# Shaping an antibody Fv against an AIG2 family protein

A glutamate near the N-terminus of this target, an AIG2 family protein from Clostridiaceae, meets the starting antibody through hydrogen bonds, packing and a salt bridge. All structures and binding effects here are computed, and would need confirming by experiment.

Target sequence: MTECIFVYGSLMDGFFNYDKYLKGKVLTSKKVKTTGKLFHMKKEGYPALLKGDDVVYGELITIKDFENNLKAMDAMEGFLGENNPDNEYNRMLIDVQLLDTDKLNNSSSIHHETIKAYAYMYNYNETKVNKDNLVYIKHGDWRKYMNT

Starting Fv: VH: DVQLQESGPSLVKPSQTLSLTCSVTGDSVTSSIQSWIRKFPGNRLEYMGYVLVVVLTNYNPSLKSRISITRDTSKNQYYLDLNSVTTEDTATYYCANLLRLYWGQGTLVTVSA VL: DIVLTQSPATLSVTPGNSVSLSCRASQSISSDLHWYQQKSHESPRLLIKYATTLESGIPSRFSGSGSGTDFTLSINSVETEDFGMYFCQQLESTPLTFGGGTKLEIK

Predicted complex (target, then binder):
Amino acid sequence: MTECIFVYGSLMDGFFNYDKYLKGKVLTSKKVKTTGKLFHMKKEGYPALLKGDDVVYGELITIKDFENNLKAMDAMEGFLGENNPDNEYNRMLIDVQLLDTDKLNNSSSIHHETIKAYAYMYNYNETKVNKDNLVYIKHGDWRKYMNT
Amino acid sequence: DVQLQESGPSLVKPSQTLSLTCSVTGDSVTSSIQSWIRKFPGNRLEYMGYVLVVVLTNYNPSLKSRISITRDTSKNQYYLDLNSVTTEDTATYYCANLLRLYWGQGTLVTVSA
Amino acid sequence: DIVLTQSPATLSVTPGNSVSLSCRASQSISSDLHWYQQKSHESPRLLIKYATTLESGIPSRFSGSGSGTDFTLSINSVETEDFGMYFCQQLESTPLTFGGGTKLEIK
């Protein structure tokens, strides 16, 4: 069980789904990283996170009224239920870590602590996805990508 | 399903450190906000602070110089340390989860010579 | 810090009558307010979350209303088990704060 959510795209502060779904509802927020492979979807205008070995940056949040707001996020992300092939994104439990910049204020033991968080992982299907629509973001930072 | 239980001494002398443990059962709480709240004689409730991970703490500014809230996820436990107590710290101490809104049973701590 | 002012401090009521308890915030807290009941020697019991949402297992005679700065807990047809302390709590910003409480007692 986790009360933490990893957001890496349009649900981050300053992007369009934050204002709609999260504004006024975020109790805590911290910049964090995970492992994966990040793409931008050109037609949709939002990112796809897949499994992989790259570093991917985002925000770890906790939200007020967790159960109701998680249901709203599930609906927005197109998560229809576990193992549904029609899911746009799958809500999965992932490991996230604090950024190395926190080492300046902490003992060595805490910069290796992992945190369990929900994340919306893209439901990739090779037969349905046009590869020309995906832009690989090797540096793993969608905020940076959208600002350049 | 989730149960929170406070434990620790019921009597602490002035100038000592008050140390309490919150034990969590009935669910895994590896990434939960856990807080401490106290109730003074006269029924005033005070939020003391919370911890999520070691670096994500929030303390009531009135206590910031004296308080530490920590966790041990391998034991499903959270801890309160309150330094340099006085008789004004006599209260019933509760651990609670702020997002799931569960409260422990509370433990009375008396600070007396 | 956000101050929550509860009134009245004590409310005497005959069982079967209805009552309203007030909580006023020193600044807008939107709907980020919880209501708790606490009986002697027990932990607080959540009644209403986010100003208006009745907690599962709480009798429907309890209801909450309000937003912004003015909030009300209503109890229709008070029962003998309802006597005790009632607290409001805000979750808008840290430090989280509680009201001073209203004691509901038998008239």

Binder residues are marked VH or VL and numbered sequentially along each chain; unmarked residues belong to the target. Each trial alters the template, the best design so far.

Trial 1. Is the VH Val53His variant, in CDR-H2, predicted to be the better binder? Result: No, predicted worse. Valine rests against Glu113 and Ile115, while histidine cannot be placed reliably. Its ring may be too bulky here.

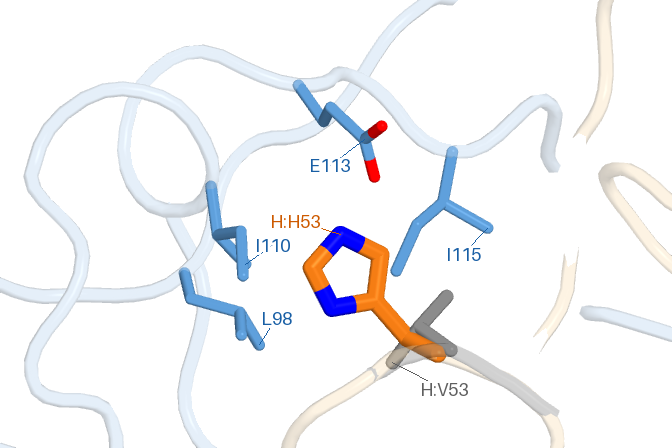
VH Val53His near Glu113 and Ile115, with the old side chain gray, the new one orange and target residues blue. In every panel, a dashed line is a polar contact in that particular model; some don't hold up in repeat predictions, and the text doesn't count them.

Trial 2. What is the expected affinity change for VH Arg100Tyr, in CDR-H3? Result: A decrease. Arginine forms salt bridges with Glu3 and Glu67 and lies against Met1 and Phe66. Tyrosine's position is uncertain, but a neutral ring cannot replace that charge pairing.

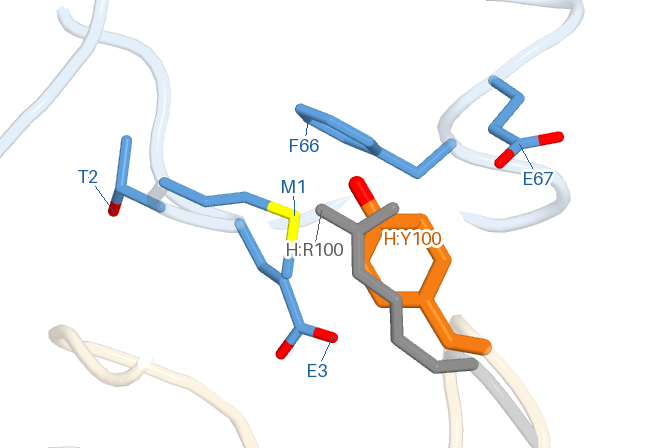
VH Arg100Tyr beside Met1, Glu3, Phe66 and Glu67.

Trial 3. Is VH Ser32Gly + VH Tyr50Thr, spanning CDR-H1 and CDR-H2, worth making? Result: Probably not; binding is predicted to fall. The serine grazes Glu3 and the tyrosine leans on Thr28, while neither replacement is modelled with confidence. A looser loop or the missing ring could be responsible.

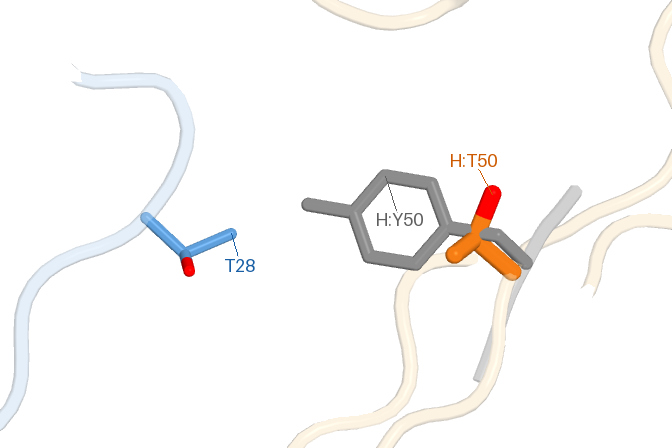
VH Tyr50Thr next to Thr28.

Trial 4. Does VH Ser31Asn + VH Ser32Val, in CDR-H1, give a better predicted binder? Result: Yes, and it becomes the template. Asparagine keeps serine's hydrogen bonds to the Glu3 and Lys116 backbones and adds packing against Ile115 and Lys116. Valine makes fuller contact with Glu3. Better surface coverage probably helps, though neither substitution can be credited alone.

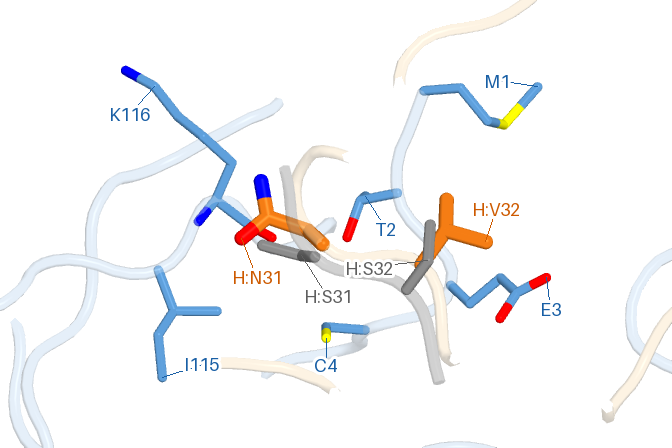
VH Ser31Asn + VH Ser32Val among Thr2, Glu3, Ile115 and Lys116.

Trial 5. How is affinity expected to change with VH Asn31Lys? Result: A large decrease. Asparagine fits against Thr2, Ile115 and Lys116, whereas lysine has no dependable placement. A long cationic side chain may crowd this spot or repel Lys116.

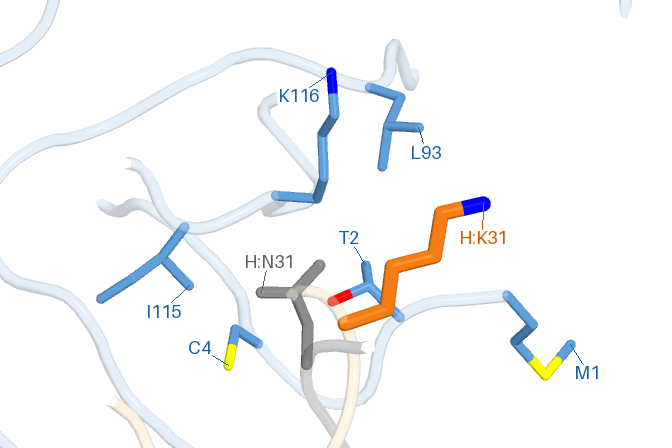
VH Asn31Lys with Thr2, Ile115 and Lys116.

Trial 6. Is VH Thr30Val, in CDR-H1, worthwhile? Result: Not for binding; no real change is expected, and the template stays. Threonine only brushes Met1 and Thr2. Valine gains a backbone-to-backbone hydrogen bond with Met1, which requires no particular side chain.

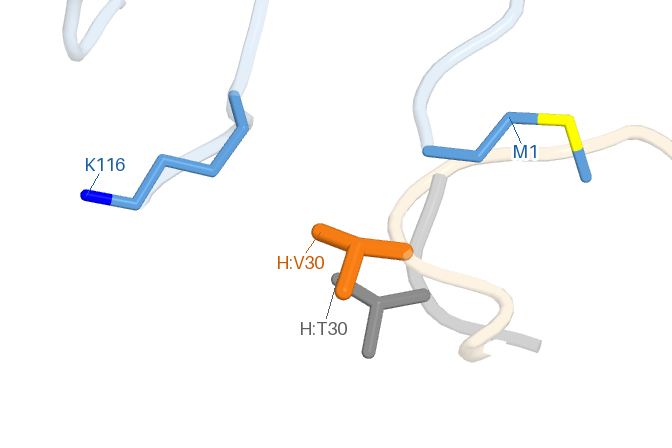
VH Thr30Val near Met1 and Lys116.

Trial 7. Is VH Ile33Val, also in CDR-H1, predicted to bind better? Result: Yes, and it is carried forward. Valine preserves the backbone hydrogen bond to Glu3 and the contact with Thr62, and also meets Leu27. VH Ser28 and VH Thr30 gain backbone hydrogen bonds to Met1, although VH Asn31 loses some packing. Trimming a methyl group may let the loop settle.

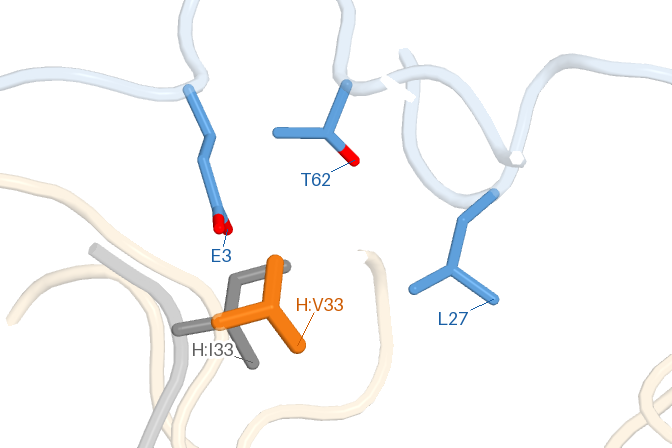
VH Ile33Val beside Glu3, Leu27 and Thr62.

Trial 8. What affinity change is expected from VH Tyr50Asn? Result: A large decrease. Tyrosine now covers Leu27 and Thr28, and asparagine's position is unresolved. As with threonine earlier, a small polar group seems a poor substitute for the broad ring.

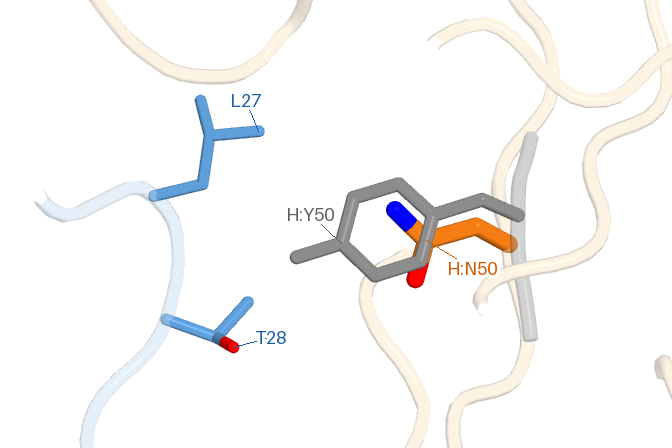
VH Tyr50Asn facing Leu27 and Thr28.

Trial 9. Would VL Tyr50Trp + VL Leu91Gly, in CDR-L2 and CDR-L3, pay off? Result: Probably not; binding is predicted to fall sharply. Like tyrosine, tryptophan lies against Lys64 and Asp65 and hydrogen-bonds to the latter; it also reaches Lys25. Glycine keeps the backbone bond to Lys64 but loses leucine's packing there, and VH Leu99 leaves Thr62. Lost packing is a plausible cause, but the substitutions are not tested separately.

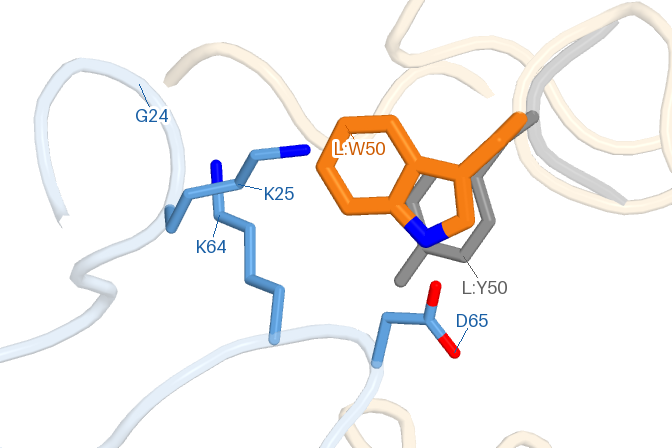
VL Tyr50Trp with Lys25, Lys64 and Asp65.

Trial 10. Is the VL Leu91Arg variant predicted to be the better binder? Result: No, predicted far worse. Leucine sits against Lys64, and arginine cannot be positioned with confidence. Bringing a positive charge to that lysine is probably unfavorable.

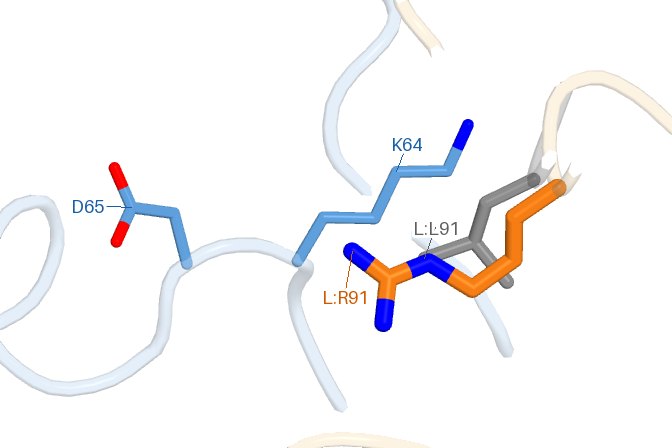
VL Leu91Arg near Lys64 and Asp65.

Trial 11. What is the expected affinity change for VH Val53Thr? Result: An increase, and the template takes it up. Both side chains touch Ile115. Neighboring VH Val54 gains packing and a backbone hydrogen bond with Glu113, and VH Thr30 meets Lys116, although VH Tyr50 slips off Leu27 and Thr28. A valine-shaped residue with a hydroxyl may suit this boundary between nonpolar and charged surface.

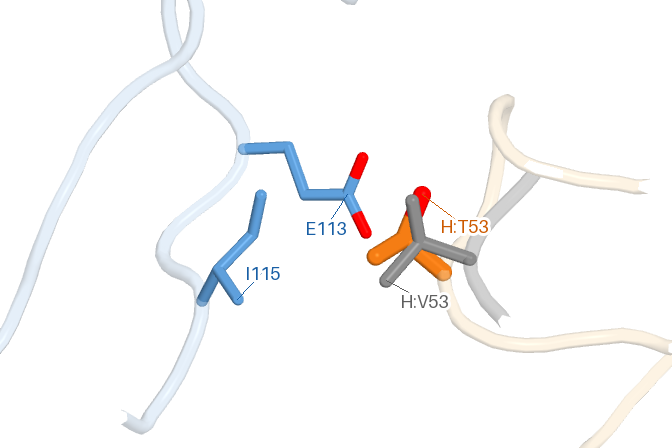
VH Val53Thr beside Glu113 and Ile115.

Trial 12. Is VH Thr53Met worth making? Result: Probably not; weaker binding is predicted. Methionine keeps Ile115 and extends to Leu98 and Glu113, but VH Ser28 and VH Thr30 lose their hydrogen bonds to Met1. The extra bulk may disturb the adjacent loop.

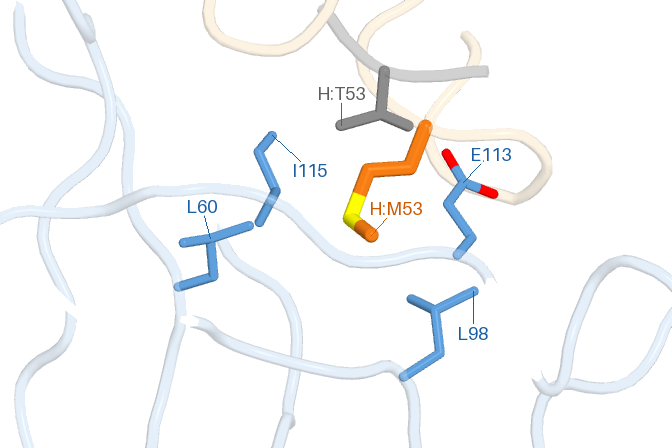
VH Thr53Met among Leu60, Leu98, Glu113 and Ile115.

Trial 13. Is VH Leu56Ile, in CDR-H2, predicted to bind better? Result: Yes, and it joins the template. Either isomer contacts Lys30 and Leu98, but with isoleucine, VH Tyr50 returns to Leu27 and Thr28. The benefit may therefore be indirect, through branching closer to the backbone.

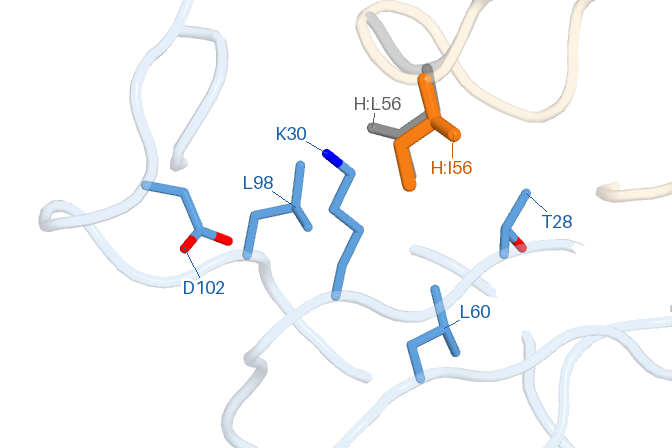
VH Leu56Ile near Thr28, Lys30 and Leu98.

Trial 14. How is affinity expected to respond to the reversal VH Thr53Val? Result: With a decrease. Valine adds Glu113 to the Ile115 contact, while VH Thr30 parts from Lys116 and VH Val32 from Met1. With packing also gained at Lys64, the contacts offer no clear explanation.

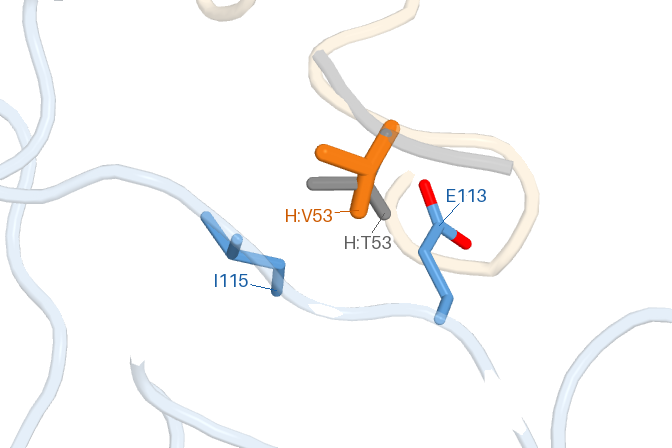
VH Thr53Val next to Glu113 and Ile115.

Trial 15. Would VH Ile56Asp be worthwhile? Result: Probably not; binding is predicted to drop. Aspartate touches Lys30 without forming a salt bridge and gives up Leu98, while VH Tyr50 loses Leu27. Nonpolar contact appears more useful here than an opposite charge.

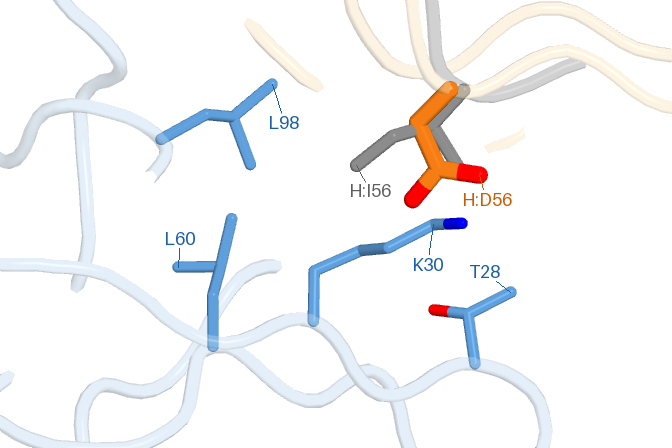
VH Ile56Asp with Lys30, Leu60 and Leu98.

Trial 16. Does VH Val54Asn, in CDR-H2, give a better predicted binder? Result: No, predicted comparable, so valine stays. Valine has packing and a backbone hydrogen bond with Glu113, which asparagine scarcely reaches. The contacts do not explain why this costs so little.

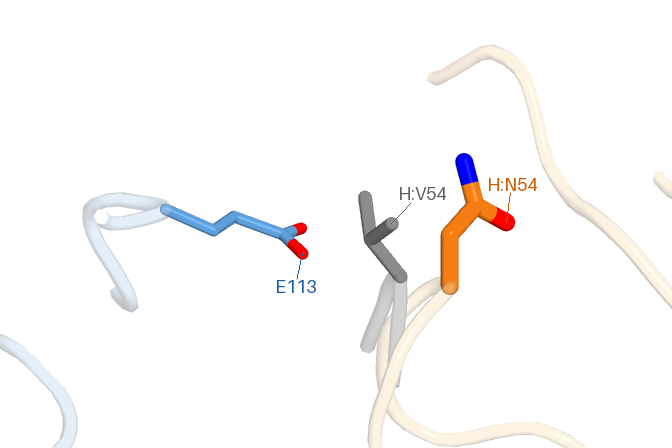
VH Val54Asn beside Glu113.

The best design carries VH Ser31Asn + Ser32Val + Ile33Val + Val53Thr + Leu56Ile, with VL unchanged. Its interface is modelled with confidence, and it is predicted to bind far better than the starting Fv.

Final sequence: VH: DVQLQESGPSLVKPSQTLSLTCSVTGDSVTNVVQSWIRKFPGNRLEYMGYVLTVVITNYNPSLKSRISITRDTSKNQYYLDLNSVTTEDTATYYCANLLRLYWGQGTLVTVSA VL: DIVLTQSPATLSVTPGNSVSLSCRASQSISSDLHWYQQKSHESPRLLIKYATTLESGIPSRFSGSGSGTDFTLSINSVETEDFGMYFCQQLESTPLTFGGGTKLEIK

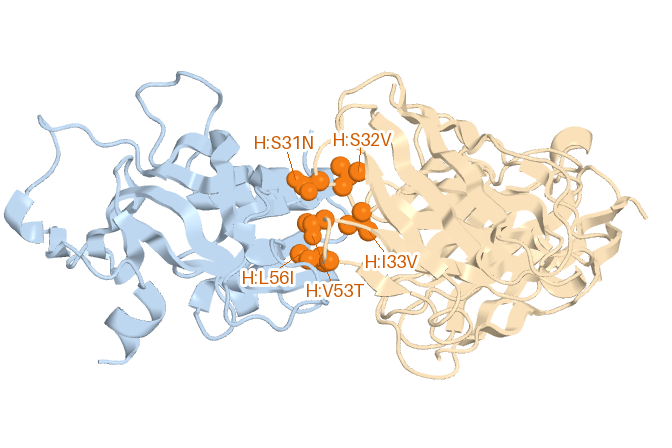
The final complex, with the target pale blue, the binder pale orange and the changed side chains as orange spheres.

What does this target want? The predictions favor a CDR-H1 that hydrogen-bonds along Met1 to Glu3, with asparagine at VH 31 and compact valines at VH 32 and 33. They favor arginine at VH 100 to pair with Glu3 and Glu67. In CDR-H2, they prefer an aromatic ring at VH 50 over Leu27 and Thr28, a small, polar threonine at VH 53, and a nonpolar isoleucine at VH 56. Around Lys64, the best model retains VL Tyr50 and VL Leu91, with salt bridges from VL Asp32 and VL Glu92.

The predictions argue against positive charge at VH 31 or VL 91, bulk at VH 53, small polar residues at VH 50 and aspartate at VH 56. VH 30 and VH 54 tolerate the similarly sized replacements tried. Judge each substitution together with its neighbors, since a side chain that touches more of the target can still lower predicted binding.